Replacements in an antibody Fv designed against a RelE/ParE family toxin

The target is a type II toxin-antitoxin system RelE/ParE family toxin from Actinomycetes.

Target sequence: MSYKFTLALSALAGMQGLPGDALSALAARVADLTEEPWDAELIRPDRRDLRQTTFGGYGVVHFVVDDEAEAITITKVLWAG

Starting heavy and light chains, each numbered sequentially: VH: QVQLQQPGAELVQPGTSVRLSCKASGYNFTRSPLHWVKQRPGQGLEWIGEIYPISDKTNYNEKFKTKATLTVDKSSSTAYMQLSSLTSEDSAVYYCTRMTQGRHPKSYWGQGTLVTVSA VL: DIQMTQSPASLSASVGETVTITCRASGNIKNWLAWYQQKQGKSPQLLVYNAKNLADGVPSRFSGSESGTQYSLKINSLQPEDFGSYYCQHLYNSPYTFGSGTKLELK

Computed backbone of the complex, before any changes:
């Protein structure tokens, strides 16, 4: 069963001005994350639920996993390209 | 069904290198980290390292950082571990393993490859 | 790096006895601790995750507990199939180290 996802305001802010290919890559990666979010790497060792992964070669996405709700919240989107 | 297929045995000479394979099926290999574990005969388990195929990022146990090199081939869903400069201390069973997390974690292990470094 | 100090290294017991195996973490691992059973010639199998939760299909005679940085695996009323080796592993951060193992042998 797939996790649900939402975008926090901080993630929406980071998405401003992204090129279309970056947005497409982000959407694809979020779809992958909803299937198994715990496979992404930790951002810091004291927060098991705070994860990050890459997208589109130049992007990093941060998210929080809520296992009880089976939901993820995208909290940050960074693009270096 | 998740499977991690490893060759059963490798007989190698000291001072050479060997590349061990782990072919994965039944899950999304590209998005899932894979771990490697060493077990010398009659001894315990040692975590060697992990690789994230999506980014090729690796994390190694410092003990193995110069001994082992982890790589993946995403097109064939195969992970590799190269062991260099082989000595008798490298004779062991080497496992690849996938560990999921969350509310219902699973632990999937290959059958292991027995590496014997001939003296 | 976080080290796992596992004891005892070996343990002899009879069918029907209750045994306890312990692991102490050198730092806080937030209960991200797994226990494994390994039978002779087989790959390890997960018994307990997150310190206290039984993996699917594991008999209820197994239980995990924690106190601070010390973690215990208890096996009530040993059965013949319980003899083998047991390992803890923390899953807090890399490197994900194992305890040294406990060999549980039939007395």
């Amino acid at each position: 069963m797939s996790y649900k996802f939402t975008l926090a305001l901080s993630a929406l802010a980071g998405m401003q001005g992204l090129p279309g290919d970056a947005l497409s890559a982000l959407a694809a990666r979020v779809a992958d994350l909803t299937e198994e979010p715990w496979d992404a790497e930790l951002i810091r060792p004291d927060r098991r639920d705070l994860r990050q992964t890459t997208f589109g070669g130049y992007g990093v996405v941060h998210f929080v996993v809520d296992d009880e709700a089976e939901a993820i919240t995208i909290t940050k989107v960074l693009w270096a390209g | 069904q998740v499977q991690l297929q490893q060759p059963g045995a490798e007989l190698v000479q000291p001072g050479t290198s060997v590349r061990l394979s782990c072919k994965a099926s039944g899950y999304n290999f590209t998005r899932s980290p894979l771990h490697w574990v060493k077990q010398r005969p009659g001894q315990g388990l040692e975590w060697i390292g992990e690789i994230y195929p999506i980014s090729d990022k690796t994390n190694y146990n410092e003990k193995f950082k110069t001994k082992a090199t982890l790589t993946v081939d995403k097109s064939s869903s195969t992970a590799y571990m190269q062991l260099s400069s082989l000595t008798s201390e490298d004779s062991a069973v080497y496992y690849c393993t996938r560990m999921t997390q969350g509310r219902h974690p699973k632990s999937y292990w290959g059958q292991g490859t027995l590496v014997t470094v001939s003296a | 790096d976080i080290q796992m100090t596992q004891s005892p290294a070996s343990l002899s017991a009879s069918v029907g006895e209750t045994v306890t195996i312990t692991c102490r973490a050198s730092g806080n691992i937030k209960n991200w601790l797994a226990w494994y059973q390994q039978k002779q010639g087989k790959s390890p199998q997960l018994l307990v995750y997150n310190a206290k939760n039984l993996a699917d299909g594991v008999p209820s005679r197994f239980s995990g507990s924690e106190s601070g940085t010390q973690y215990s695996l208890k096996i009530n009323s040993l059965q013949p199939e319980d003899f083998g080796s047991y390992y803890c592993q923390h899953l807090y951060n890399s490197p994900y180290t194992f305890g040294s193992g406990t060999k549980l042998e039939l007395k």

All structures and outcomes described here are computed, and none comes from a binding measurement.

Trial 1 combines heavy R103A with light Y92S, and the predicted effect is to weaken binding relative to the starting design. Heavy Arg103, in CDR-H3, lies against the target's Asp67 and Glu68 and hydrogen-bonds to Asp67 through its own backbone. Light Tyr92, in CDR-L3, rests on the target's Asp46 and hydrogen-bonds to that residue's backbone. The variant cannot be placed reliably, so its contacts are unknown. Shortening both side chains probably costs contact surface, along with a positive charge beside an acidic patch.

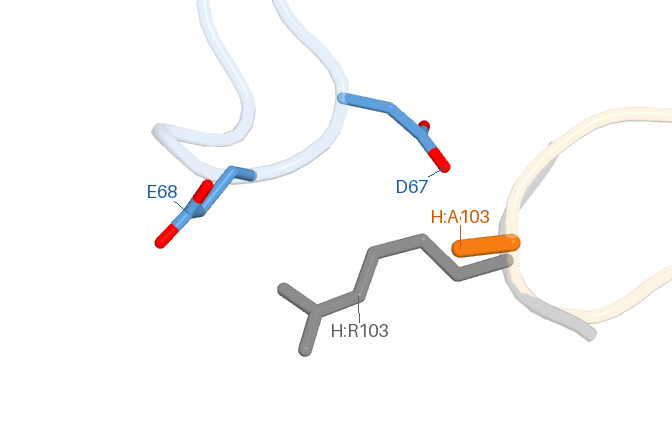
Heavy R103A, overlaid on the earlier pose near target Asp67 and Glu68, with the old side chain gray, the new one orange and target residues blue. These views use one predicted model apiece and draw its polar contacts as dashes; a bond that most other predictions lack is treated as absent in the text.

Trial 2 introduces heavy R31F and heavy S32Q, and the variant's predicted binding falls far short of the starting design's. In CDR-H1, heavy Arg31 touches the target's helical Asp32 and hydrogen-bonds to its backbone, while heavy Ser32 hydrogen-bonds to Asp39 in a target loop. No dependable pose emerges for the variant. Phenylalanine has no side-chain hydrogen-bond donor and glutamine is much longer than serine, so either could disturb these polar contacts.

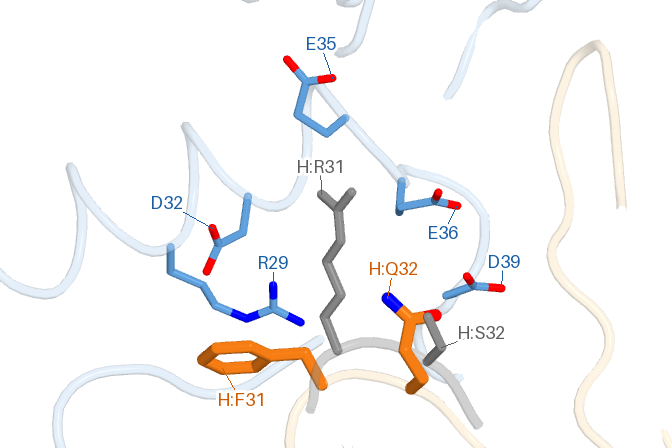
Heavy R31F and S32Q with target Arg29, Asp32, Glu35, Glu36 and Asp39.

In trial 3, with heavy S32N alone, predicted affinity is sharply down. The serine's hydrogen bond to target Asp39 has no identifiable successor, because the complex is no longer modelled with confidence. Asparagine can also donate hydrogen bonds, which suggests that polarity is not enough here and that the site needs the small size and short reach of serine.

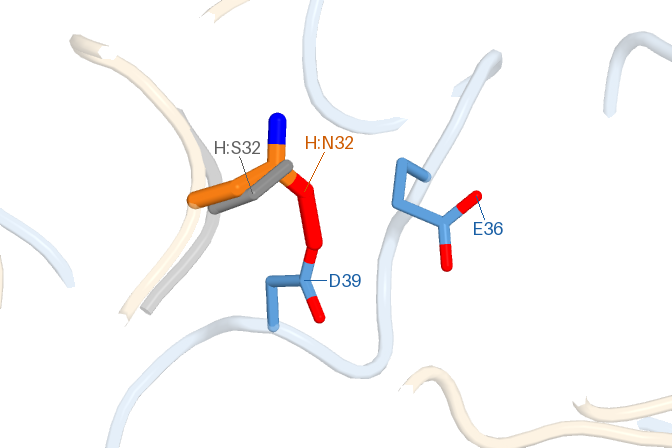
Heavy S32N with target Glu36 and Asp39.

In trial 4, the variant carrying heavy S32N and heavy Y52I behaves in the prediction as a severely compromised binder. Heavy Tyr52, in CDR-H2, originally lays its ring against target Glu41, close to the Asp39 held by heavy Ser32. The variant's position on the target is uncertain. Since S32N alone already causes a large predicted loss, the trial shows only that isoleucine at heavy 52 does not rescue it.

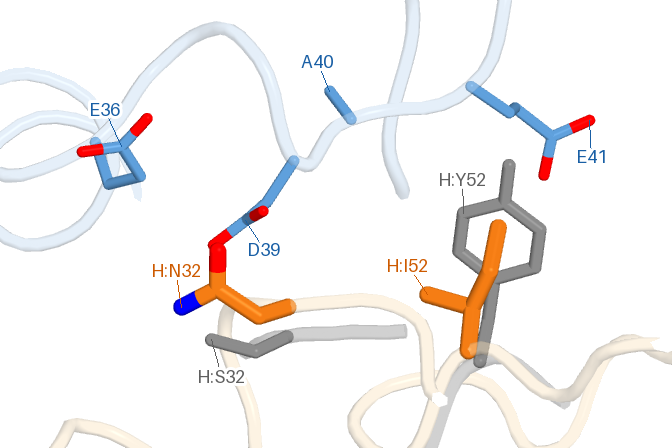
Heavy Y52I and S32N, overlaid on the earlier pose near target Glu36, Asp39, Ala40 and Glu41.

Trial 5 introduces light N93L, and predicted binding holds about steady. Both asparagine and leucine at this CDR-L3 position lie against target Pro45. The contact appears to depend little on polarity, as might be expected against a proline ring. The starting design remains the best design so far.

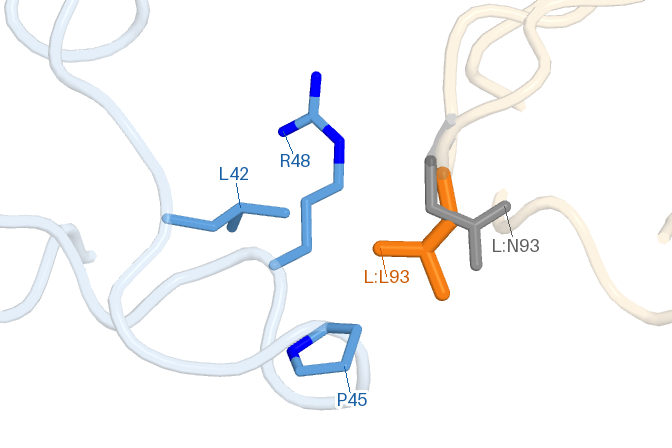
Light N93L with target Leu42, Pro45 and Arg48, the old binder overlaid on the new pose.

Trial 6 assesses heavy S32D with light Y92A, and the variant is predicted to bind far less strongly than the best design so far. Its new contacts cannot be assigned with confidence. Aspartate at heavy 32 would set a negative charge against target Asp39 in place of a hydrogen-bond donor, and alanine at light 92 removes the ring and hydroxyl that meet target Asp46. Both are plausible causes of the loss.

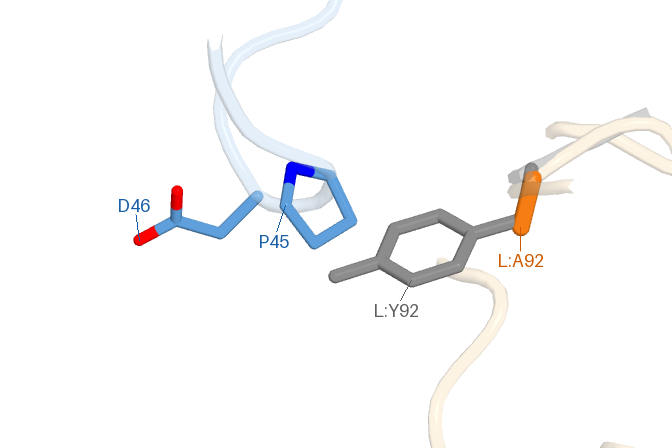
Light Y92A, overlaid on the earlier pose near target Pro45 and Asp46.

Trial 7 pairs heavy R31N with light N93L, and the predicted effect is to strengthen binding. Where heavy Arg31 bonded to the backbone of target Asp32, Asn31 hydrogen-bonds to Asp32 and also lies against Arg29 on the same helix. A neutral amide may suit this mixed-charge surface better than an arginine close to another arginine. Light Leu93 only grazes target Leu42 and Pro45. Elsewhere, heavy Tyr52 gains contact with target Ala40, and heavy Arg103 loses its backbone hydrogen bond to Asp67. Because N93L alone changed little, R31N is the likelier source of the gain, although the two may cooperate. Both replacements are carried forward.

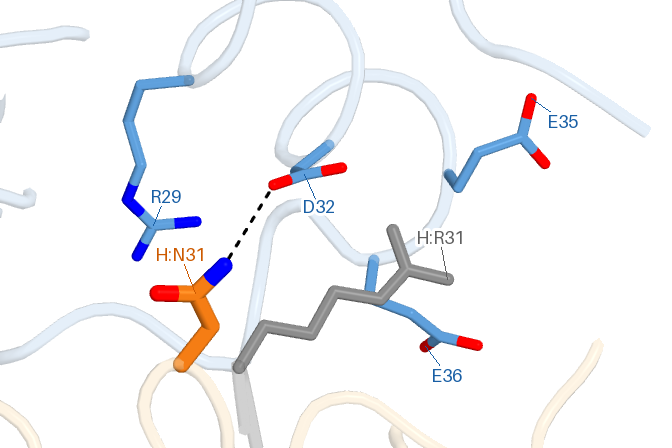
Heavy R31N with target Arg29, Asp32, Glu35 and Glu36.

Trial 8 adds heavy T58I and light W32E, and the variant's predicted binding far outperforms the best design so far. Light Trp32, in CDR-L1, lay against target Trp38 and Arg48. Glutamate gives up the Trp38 contact but stays against Arg48 and forms a salt bridge with it, at the price of approaching the like-charged Asp67. Heavy 58, in CDR-H2, makes no persistent target contact as threonine or isoleucine. Heavy Tyr52 also gains a hydrogen bond to the backbone of target Ala40, and heavy Arg103 now meets target Tyr3, bonding to it through its own backbone. The salt bridge is an attractive explanation, but neither replacement is tested alone. Both are retained.

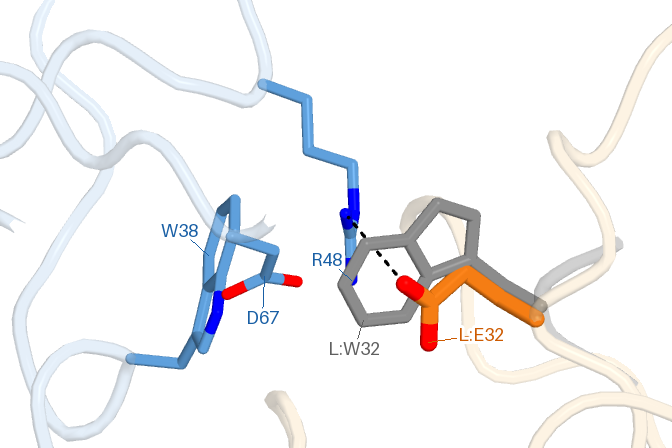
Light W32E with target Trp38, Arg48 and Asp67.

For heavy R103H in trial 9, predicted affinity is steeply down. In the best design so far, heavy Arg103 spans target Tyr3, Asp67 and Glu70, with hydrogen bonds to Tyr3 and to the backbone of Asp67. Histidine keeps only a contact with Tyr3, and the antibody shifts. Heavy Asn31 leaves target Asp32 to bond with Thr53 and Thr54, heavy Pro33 loses contact with Asp39, and heavy Tyr52 loses its bond to Ala40. Arginine's length and charge therefore seem to help hold the whole heavy chain in place.

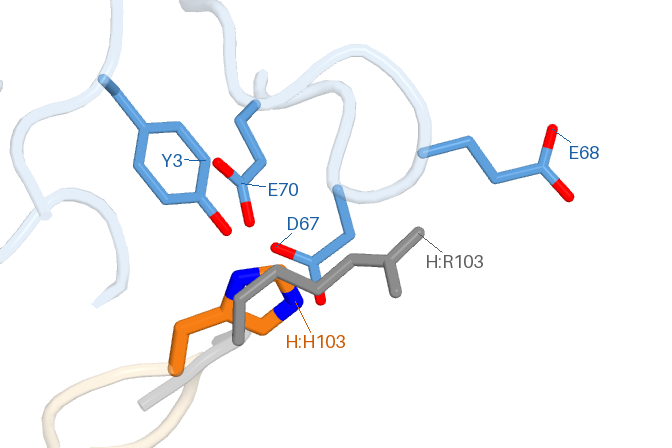
Heavy R103H with target Tyr3, Asp67, Glu68 and Glu70.

In trial 10, the variant with heavy R103F and light L93D is modelled as a much poorer binder. No reliable pose is found. Phenylalanine cannot reproduce arginine's charge or side-chain hydrogen bonding beside target Asp67 and Glu70. Light Leu93 by now lies against target Leu42 and Arg48, and although aspartate might attract the arginine, it would be a poor neighbor for the leucine. The two effects cannot be separated.

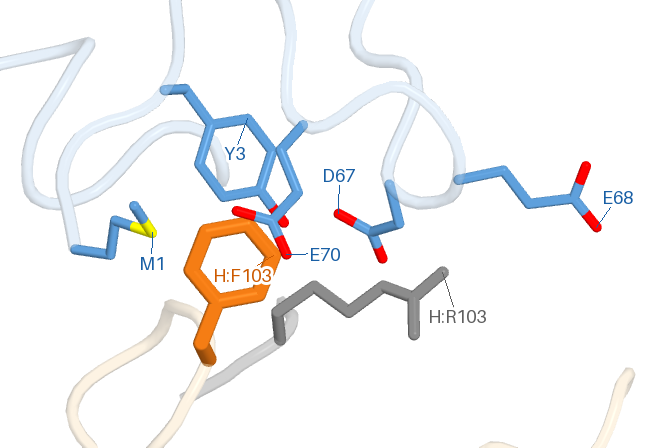
Heavy R103F, overlaid on the earlier pose near target Met1, Tyr3, Asp67, Glu68 and Glu70.

Trial 11 introduces heavy M99I, and predicted binding is essentially unchanged. Although the position is in CDR-H3, neither methionine nor isoleucine keeps a lasting contact with the target, which is consistent with this hydrophobic exchange mattering little. The replacement is not carried forward.

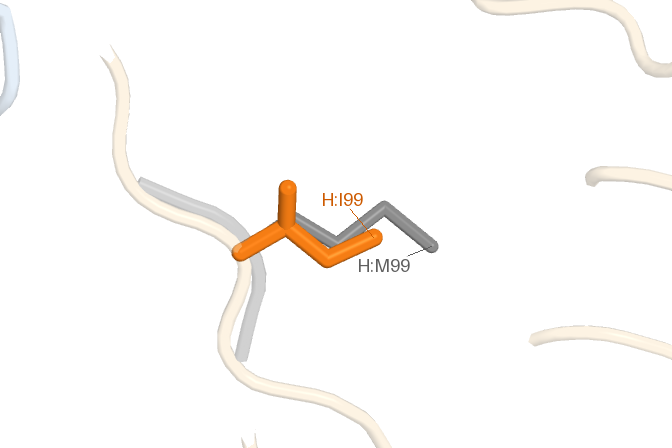
Heavy M99I, with no target residue close enough to be drawn.

Trial 12 assesses heavy G102S with light Y92F, and the variant is expected to bind much less strongly than the best design so far. Light Tyr92 now rests on target Arg48 and bonds to it through its own backbone, and phenylalanine preserves both interactions. Heavy Gly102 brushes target Tyr3, Trp38 and Asp67, whereas serine brushes Tyr3 and the stretch from Glu35 to Trp38. The adjacent heavy Arg103 loses its backbone hydrogen bond to Tyr3. Glycine may allow a loop shape that serine disfavors, but these modest contact changes do not fully explain the loss or exclude a role for the tyrosine hydroxyl.

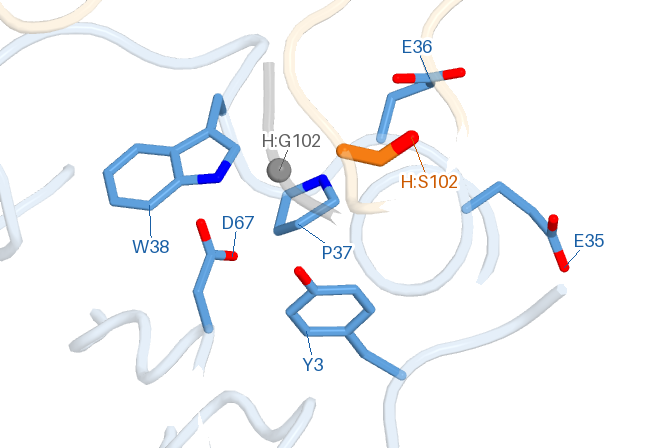
Heavy G102S with target Tyr3, Glu35, Glu36, Pro37, Trp38 and Asp67.

Trial 13 combines heavy Y52N with heavy G102W, and the predicted effect is to weaken binding greatly. Heavy Tyr52 covers target Ala40 and Glu41 and bonds to the Ala40 backbone, a reach that asparagine is unlikely to match. Tryptophan adds considerable bulk where heavy Gly102 only skims the target. The variant's placement is too uncertain to show which change matters more.

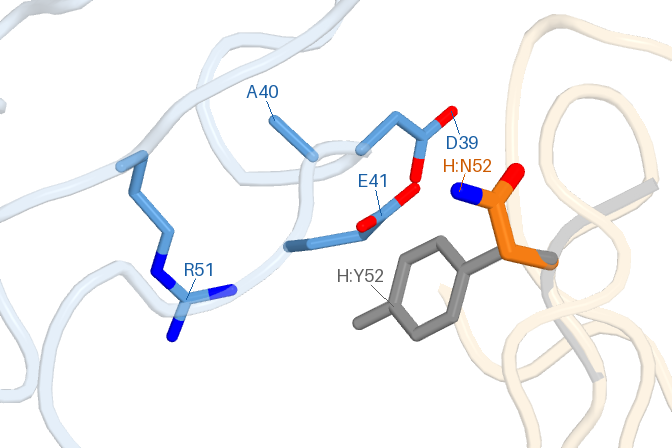
Heavy Y52N, overlaid on the earlier pose near target Asp39, Ala40, Glu41 and Arg51.

In trial 14, the predicted binding of the heavy R103Y variant falls far below that of the best design so far. No trustworthy pose shows what succeeds arginine's contacts with target Tyr3, Asp67 and Glu70. Tyrosine is large and can donate a hydrogen bond, so this result, like that for histidine, suggests that the site favors a flexible, positively charged side chain.

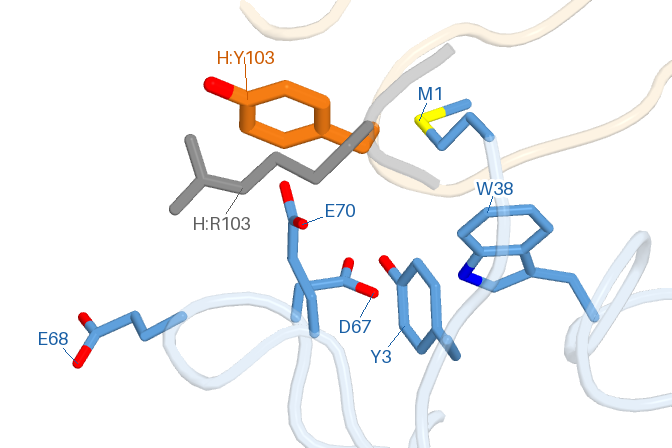
Heavy R103Y with target Met1, Tyr3, Trp38, Asp67, Glu68 and Glu70.

With heavy R103H and light Y92D in trial 15, predicted affinity is down by a wide margin. Here histidine lies against target Trp38 and Asp67 and hydrogen-bonds to Asp67, but lacks arginine's contacts with Tyr3 and Glu70. Light Asp92 scarcely reaches target Arg48, despite its opposite charge, and loses the backbone hydrogen bond made by tyrosine. The antibody shifts much as in trial 9, with heavy Asn31 moving to target Thr53 and Thr54 and heavy Pro33 and Tyr52 losing the same interactions. R103H alone suffices for a large loss, so the cost of Y92D is unclear.

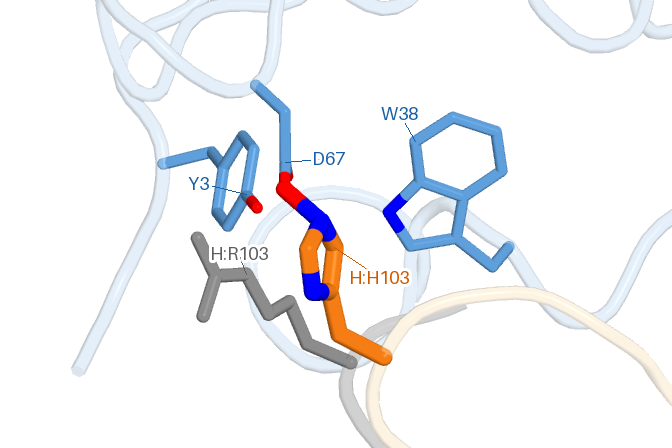
Heavy R103H with target Tyr3, Trp38 and Asp67, the old binder overlaid on the new pose.

In trial 16, the light S94P variant behaves in the prediction as an improved binder. Light Ser94, in CDR-L3, has no steady partner on the target, whereas proline sits against Leu42. Light Leu93 gains contact with target Asp46, while light Leu91 loses a backbone hydrogen bond to Arg48. The nonpolar contact, perhaps aided by a stiffer loop, appears to outweigh that loss. The replacement is kept.

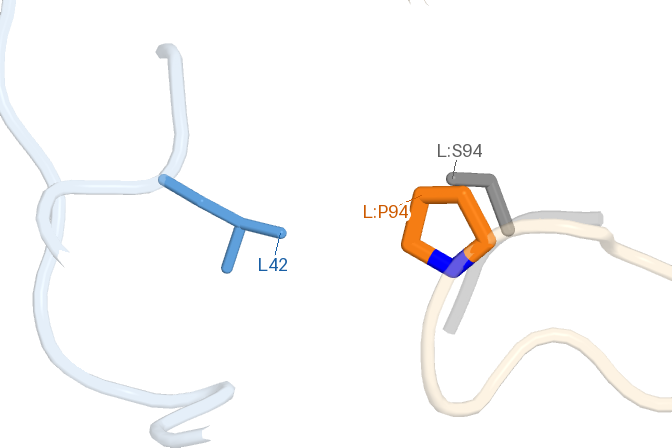
Light S94P with target Leu42.

This last variant is the best design overall. It carries heavy R31N and T58I with light W32E, N93L and S94P, has a confidently modelled interface, and is predicted to bind far better than the starting design.

Final sequences: VH: QVQLQQPGAELVQPGTSVRLSCKASGYNFTNSPLHWVKQRPGQGLEWIGEIYPISDKINYNEKFKTKATLTVDKSSSTAYMQLSSLTSEDSAVYYCTRMTQGRHPKSYWGQGTLVTVSA VL: DIQMTQSPASLSASVGETVTITCRASGNIKNELAWYQQKQGKSPQLLVYNAKNLADGVPSRFSGSESGTQYSLKINSLQPEDFGSYYCQHLYLPPYTFGSGTKLELK

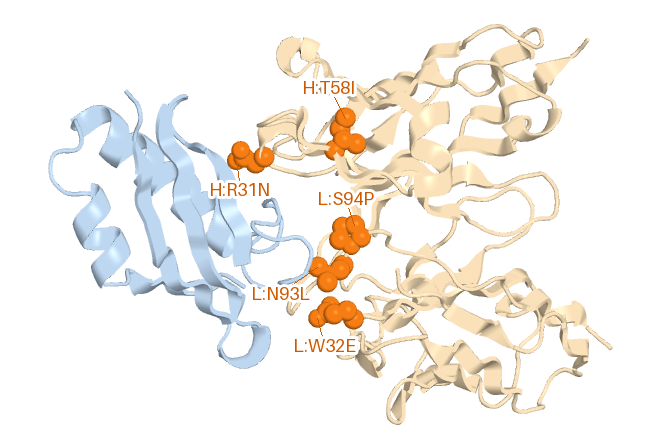
The final complex, with the target pale blue, the binder pale orange and side chains that differ from the start shown as orange spheres.

Against this target, the predictions favor a heavy chain that complements its acidic residues. Heavy Arg103 reaches target Tyr3 and Asp67 and, in the final design, forms a salt bridge with Glu70. Target Asp39 takes a hydrogen bond from the small heavy Ser32 and a salt bridge from heavy Arg98, which is never varied. A neutral amide at heavy 31 appears to suit target Arg29 and Asp32, and the ring of heavy Tyr52 covers Ala40 and Glu41. On the light chain, the favored arrangement meets target Arg48 with an acidic residue at 32 and a tyrosine at 92, and target Leu42 with nonpolar residues at 93 and 94.

The clearest changes to avoid, each predicted to be costly alone, are histidine or tyrosine at heavy 103 and asparagine at heavy 32. The predictions also disfavor the other replacements tried at those positions, phenylalanine at heavy 31, aspartate at light 93, and giving up heavy Tyr52, heavy Gly102 or light Tyr92, although that evidence comes only from paired replacements.